The site on this polymerase beta nucleotidyltransferase domain-containing protein, from the Parcubacteria group, posed a problem of mixed chemistry. Its helical surface set hydrophobic side chains among acidic ones, beside loops rich in lysine, so an antibody Fv had to cover nonpolar patches while accommodating the charges around them. All structures and binding effects described here came from computation rather than measurement.

Target sequence: MKKPLIIAFGSQVSGIATPASDFDFGVLEKNPLSLADRVAISEHISKKLKLNEDKIDLVDLSSASPLLGFQVAKNGKLIDGERFDFIRFKVRAFKNYADTAKFRRLREKIMLKNHLSRRISVPRKNR

Starting Fv: VH: EVQLVQSGAEVKKPGSSVKVSCKASGGTFSFSAISWVRQAPGQGLEWMGAILVAFDTTNYAQKFQGRVTITADESTSTAYMELSSLRSEDTAVYYCARRLMGRIHLDYWGQGTLVTVSS VL: NFMLTQPHSVSESPGKTVTISCTRSSGSIGSGYVQWYQQRPGSAPTTVIYEDNKRPSGVPDRFSGSIDSSSNSASLTISGLKTEDEADYYCQSLGTTGRTTIFGGGTKLTVL

The predicted pose of the binder on its target:
């Protein structure tokens, strides 16, 4: 990977966004994002896309679940980073999702009541 | 291994500008933020500003806002700090220092560049 | 933004323990991460503690960092003092918005 990736996904990509909706962006770099990184990346996205920083949600793709990584790969749009690195990310995300499908099917059989996924939180920016 | 090599010492007149370079080795420049920190003779460390290289995101200390410009050139792995409207109190050693994305601390520092502002 | 206040100097004998304080003037010391840098005369700073209490590879375990919420301060503790520990020490934290970096005023450690 030659430089970090920023990928837009979620409701703003699907066209379902409302004025109250957050804008979801996946970020991939070599290490989990620090607080300083999250603040600087949110500022960058805000300036580039003319969004309120308070409406920007960052997801660290280095620790994303196989399902989340797959959804970002399938439906995401590249905002920053090299196109070739984005293609590599998609291939790896699809493979990881496929390789873990056995465990998801078993979990579906076991889960009679409730929820399967957990959302990845982003730190709140100081104001 | 990362090294930061800065440009040589400079002597400047009041009212002029100085541009200091910081060349990074080690292949992680596009994953880095570069800070500029100065130290006047006998004084402490003073953070001036930083750039997150991949995104050209700059932030400056309030004291230097309007006088400092920090840039980066990924093709040469070099960051630059330009300080304008120089005064005698800007006489200092100017350091560049690297923060790797994913970390918070400044893990590698340049050797420093002495800038002397005198008439 | 806030200030980080350090004592101007501290001194102690070889083999003893010294603690250098770093007090934050407004907002919680715990809302940012505290780093500690060592600077020997004529040299660039180097990291001795990051993220409040972590040591980089190669830094002896006699260096430790801590946070005290009640006094709104961070501390660098150096046990088993050696003459090579004689240096200036700076604490550092992120500014209130996370966009800027704040250094403490620095502490000169003398080992007698």

HC and LC mark the antibody's heavy and light chains, each numbered sequentially rather than by an antibody scheme. Each step tested a replacement against the current lead, the best design up to that point.

Step 1 made the replacement G to L at position 98 of the LC, and the complex was predicted to be more stable. The glycine, in CDR-L3, had only grazed target A36 and V39, whereas leucine rested against target L35 and V39. Covering this hydrophobic patch of helix probably outweighed the loss of contact between LC L94 and target A36. The replacement was carried forward.

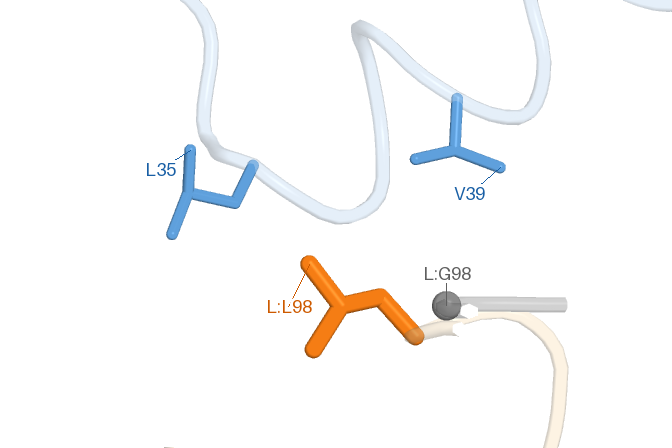
G to L at LC position 98 beside target L35 and V39, with the old side chain gray, the new one orange and target residues blue. In every panel, a dashed line is a polar contact in that particular model; only those that persist from model to model count as bonds in the text.

In step 2, predicted binding by the variant with L to N at position 52 of the HC fell far behind that of the current lead. The CDR-H2 leucine had made only light contact with target A40 and I41, yet with asparagine the antibody could not be placed reliably. A polar amide may have been costly beside these nonpolar residues, or may have unsettled the loop. Leucine stayed.

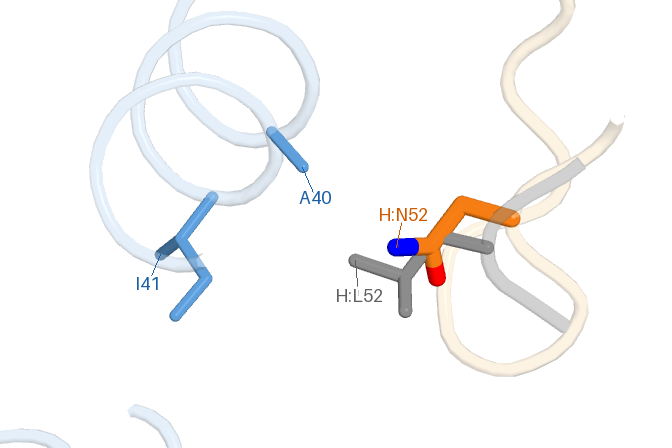
L to N at HC position 52, with target A40 and I41.

When step 3 applied R to L at position 103 of the HC, binding was expected to strengthen. In the current lead, this CDR-H3 arginine had just brushed target S34, while the leucine variant made a backbone hydrogen bond to it. Arginine had made such a bond in the starting design too, so the contacts did not fully explain the gain. An uncharged side chain may have helped the loop settle. This variant became the current lead.

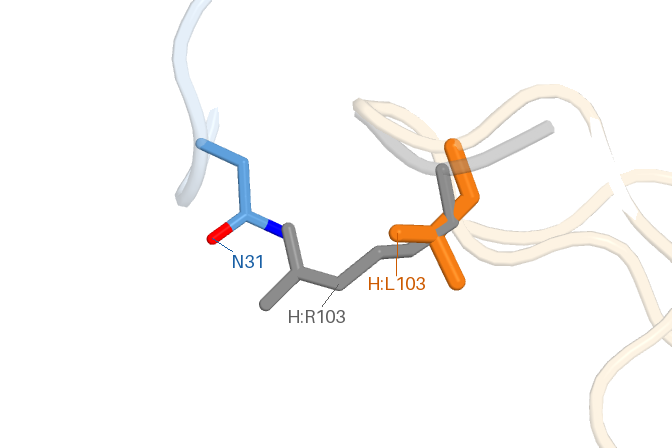
R to L at HC position 103, with target N31.

Step 4 evaluated L to G at position 98 of the LC, which hurt predicted binding. Returning to glycine gave up target L35 and left only a glancing contact with target V39, which also lost its packing with LC R99. This supported the idea that nonpolar bulk was useful here, and leucine was kept.

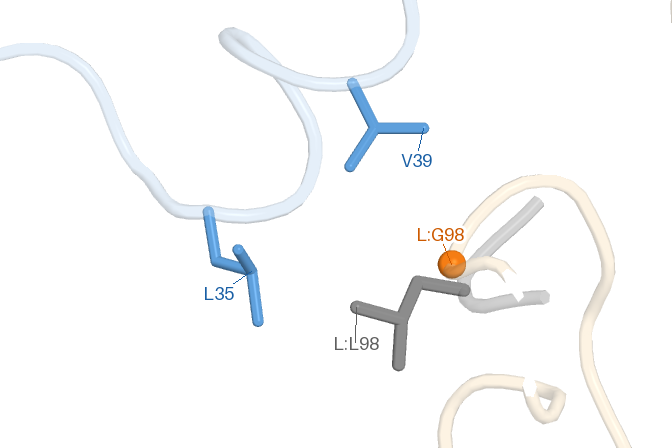
L to G at LC position 98, with target L35 and V39.

With L to V at position 52 of the HC, in step 5, the modelled complex became less stable. Both residues made only marginal contact with target A40. Elsewhere, HC M101 gained contact with target I41, but HC F55 parted from target D80, and target K3 lost its contact with HC S30 and its salt bridge with HC E74. The shorter, beta-branched valine may have shifted how the HC sat. It was not adopted.

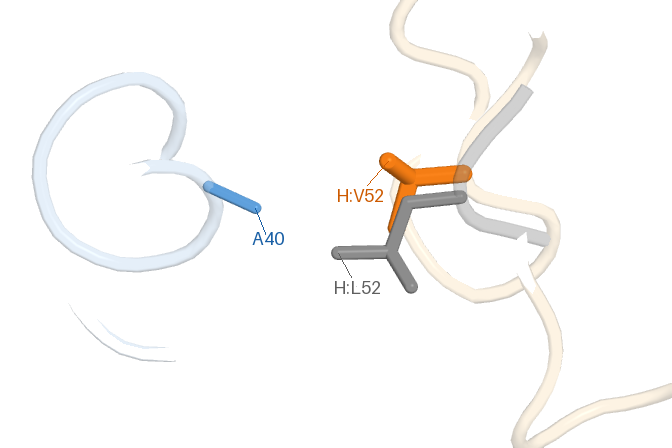
L to V at HC position 52, with target A40.

In step 6, computed binding by the variant with N to D at position 59 of the HC trailed that of the current lead. The CDR-H2 asparagine had lain just within reach of target E43. Aspartate has nearly the same shape, but it put a negative charge near that glutamate in place of an amide able to donate hydrogen bonds. Repulsion was the likely cause, and asparagine remained.

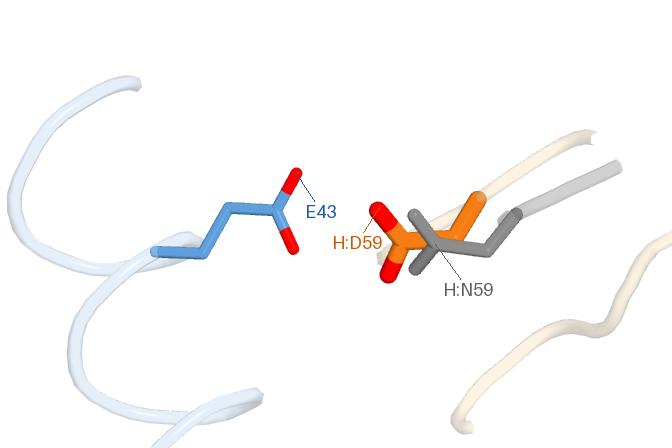
N to D at HC position 59, with target E43.

When step 7 introduced F to R at position 55 of the HC, binding was predicted to weaken greatly. The CDR-H2 phenylalanine had nestled among target P4, I6, I41, H44 and D80, and no dependable bound arrangement emerged for arginine. Although target D80 offered an opposite charge, the largely nonpolar pocket probably made a charged group expensive to bury. The current lead was unchanged.

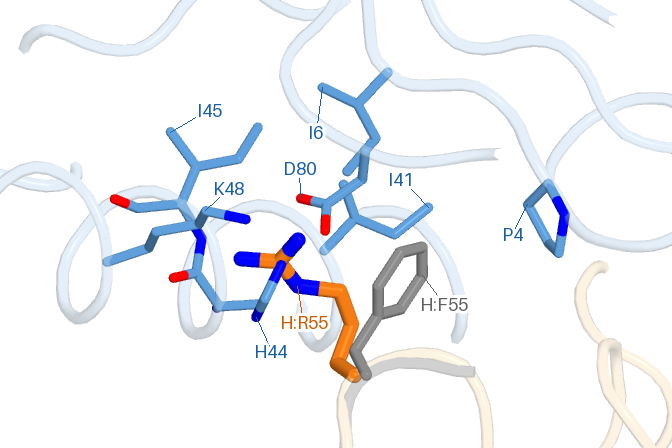
F to R at HC position 55, overlaid on the earlier design's pose, with target P4, I6, I41, H44, I45, K48 and D80.

Step 8 tested G to L at position 102 of the HC, which severely hurt modelled binding. The CDR-H3 glycine had formed a backbone hydrogen bond to target D37, while the leucine variant's position on the target was uncertain. So close an approach by the backbone probably left no room for a large side chain, and the loop may also have needed glycine's flexibility. Glycine was retained.

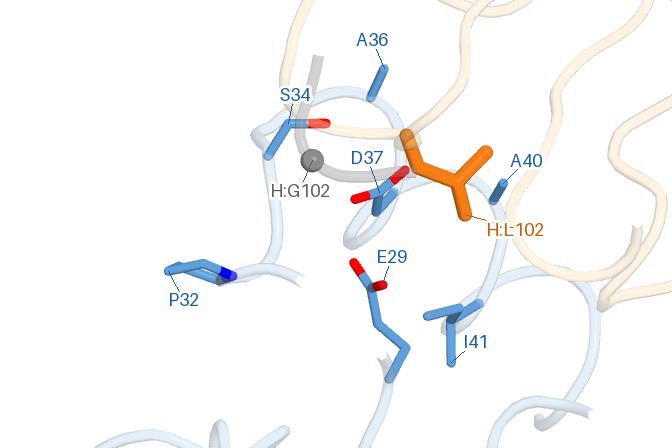
G to L at HC position 102, overlaid on the earlier design's pose, with target E29, P32, S34, A36, D37, A40 and I41.

Once the binder acquired F to M at position 55 of the HC, in step 9, the complex was predicted to be far less stable. Phenylalanine's fit against target P4, I6, I41, H44 and D80 gave way to a complex that could not be modelled with confidence. Because methionine is also nonpolar, hydrophobicity alone seemed insufficient. Together with the arginine result, this suggested a need for a flat, rigid ring, and phenylalanine stayed.

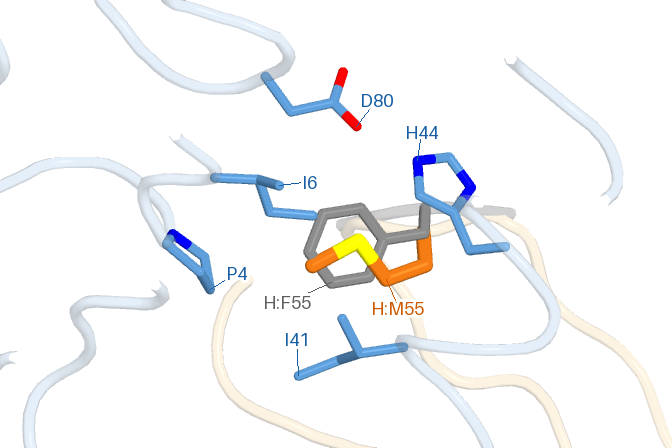
F to M at HC position 55, with target P4, I6, I41, H44 and D80.

In step 10, predicted binding by the variant with F to H at position 31 of the HC surpassed that of the current lead. The CDR-H1 phenylalanine had lain against target M1, K2, K3, P4, E29 and K30. Histidine still leaned on target K3, E29 and K30, and added hydrogen bonds to target E29 and the backbone of target M1 and K2. HC I104 also gained contact with target S34. A ring able to form hydrogen bonds apparently suited these polar loops better, and the replacement was carried forward.

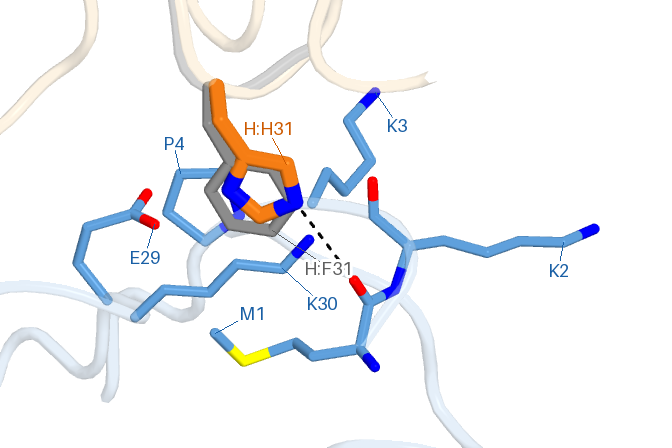
F to H at HC position 31, with target M1, K2, K3, P4, E29 and K30.

When step 11 applied L to G at position 98 of the LC to this new lead, binding was expected to remain about the same. Glycine again surrendered target L35 and scarcely reached target V39, but this time HC R99 gained contact with target A36. That may have compensated, and the contrast with step 4 suggested that leucine's value depended on the rest of the interface. The current lead kept leucine.

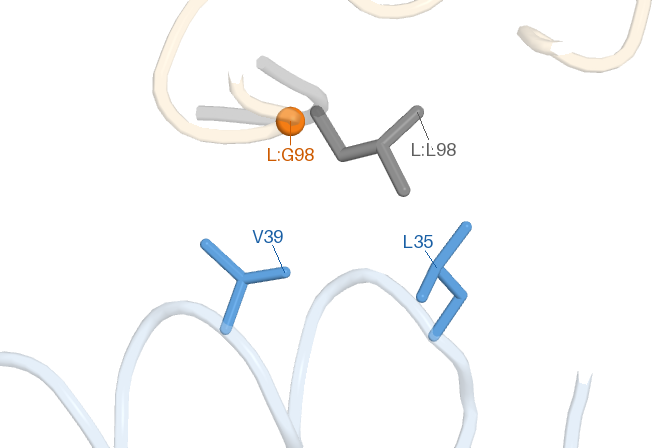
L to G at LC position 98, with target L35 and V39.

Step 12 evaluated S to T at position 32 of the HC, which neither helped nor hurt predicted binding appreciably. Neither residue made lasting contact with the target from this CDR-H1 position, so the extra methyl group presumably had little to act on. Serine remained.

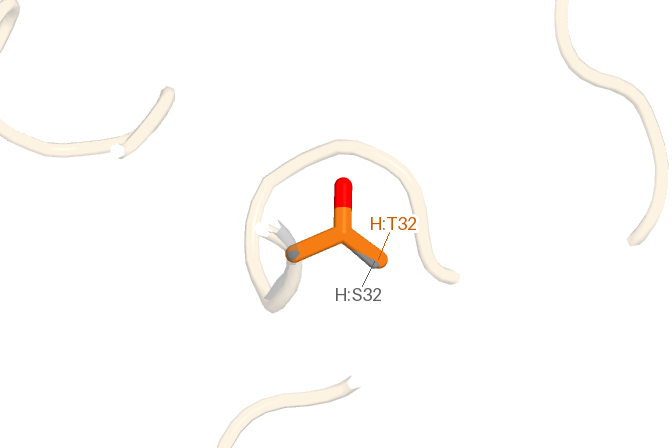
S to T at HC position 32, with no target residue near enough to be shown.

With L to V at position 52 of the HC, in step 13, the modelled complex was about as stable as before. Leucine had skimmed target A40 and I41, and valine reached only the former. HC F55 lost its backbone hydrogen bond to target H44 and its contact with target D80, and HC M101 left target P4. Meanwhile, HC R99 met target A36 and HC I104 met target L35. These changes may have balanced out in a way that those of step 5 did not. Leucine was kept.

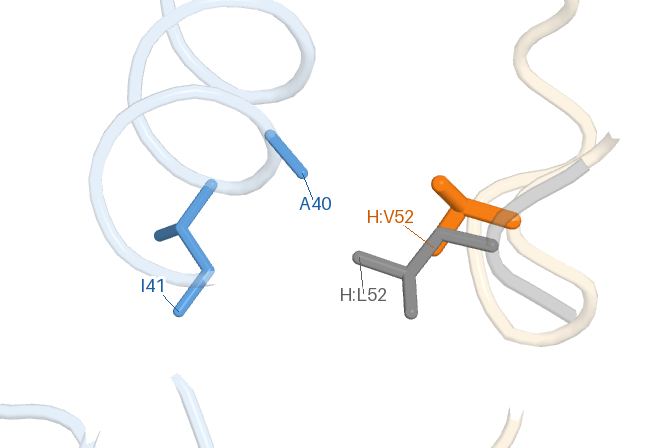
L to V at HC position 52, with target A40 and I41.

In step 14, computed binding by the variant with A to V at position 54 of the HC resembled that of the current lead. Both residues sat against target K3 and P4, so the larger CDR-H2 side chain found no new partner. HC R99 gained target A36, while HC F55 lost its hydrogen bond to target H44 and its contact with target D80, and HC E74 lost its salt bridge to target K3. The contacts did not explain why these losses cost so little. Alanine stayed.

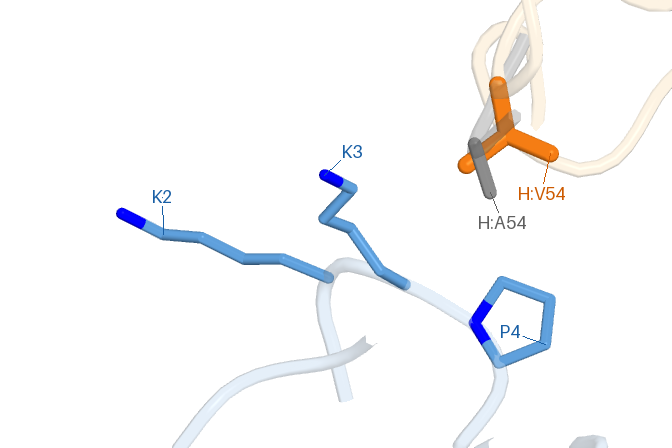
A to V at HC position 54, with target K2, K3 and P4.

When step 15 introduced R to F at position 99 of the LC, binding was predicted to weaken. The CDR-L3 arginine had lain along target V39 and E43 and formed salt bridges with target E43 and E53. Phenylalanine contacted target A40 and E43 but offered no charge. Target E43 also lost its hydrogen bond with HC N59 and its contact with HC T57, which now touched target H44. Leaving the acidic patch without these partners probably caused the decline, and arginine was retained.

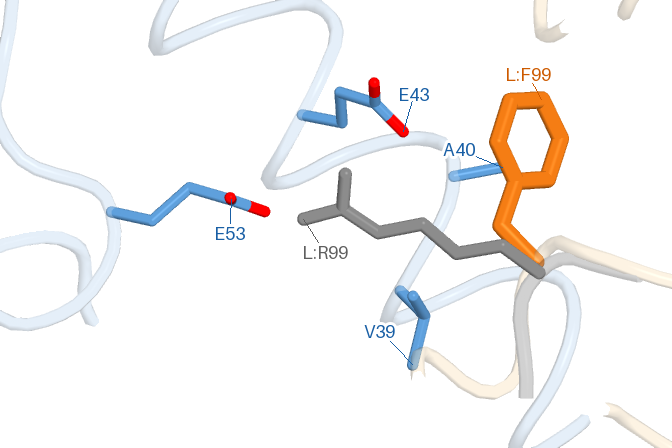
R to F at LC position 99, with target V39, A40, E43 and E53.

The best design overall was the one from step 10, combining G to L at LC position 98, R to L at HC position 103 and F to H at HC position 31. It was predicted to bind far better than the start, and its interface was modelled with confidence.

Final Fv: VH: EVQLVQSGAEVKKPGSSVKVSCKASGGTFSHSAISWVRQAPGQGLEWMGAILVAFDTTNYAQKFQGRVTITADESTSTAYMELSSLRSEDTAVYYCARRLMGLIHLDYWGQGTLVTVSS VL: NFMLTQPHSVSESPGKTVTISCTRSSGSIGSGYVQWYQQRPGSAPTTVIYEDNKRPSGVPDRFSGSIDSSSNSASLTISGLKTEDEADYYCQSLGTTLRTTIFGGGTKLTVL

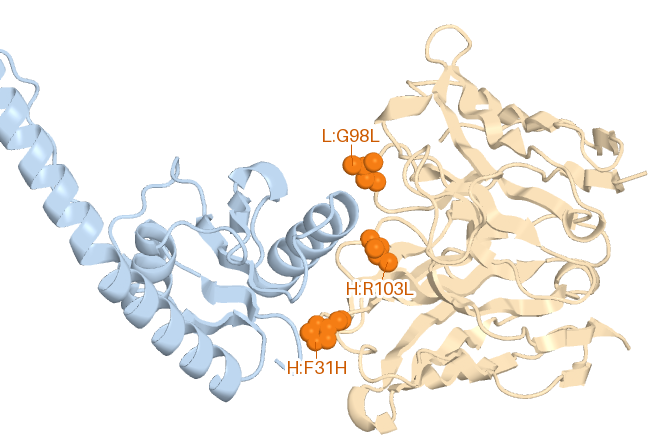
The whole final complex, with the target pale blue, the binder pale orange and the side chains that differ from the start as orange spheres.

For this target, the predictions favored an aromatic anchor at HC 55, in the pocket around target P4, I6 and I41, and a hydrogen-bonding ring at HC 31, against the target's N-terminus and E29. They favored glycine at HC 102 beside target D37, leucine over arginine at HC 103, and a nonpolar residue at HC 52, where leucine was safer than valine. Leucine at LC 98 covered target L35 and V39, though its benefit depended on context. Target E43 and E53 were best served by a positive charge at LC 99, with a neutral amide nearby at HC 59. Slightly larger side chains at HC 32 and HC 54 brought no predicted gain. The replacements to avoid were those that removed the ring at HC 55, added bulk at HC 102, made HC 52 polar, placed an acid next to target E43 or took away its salt-bridge partner.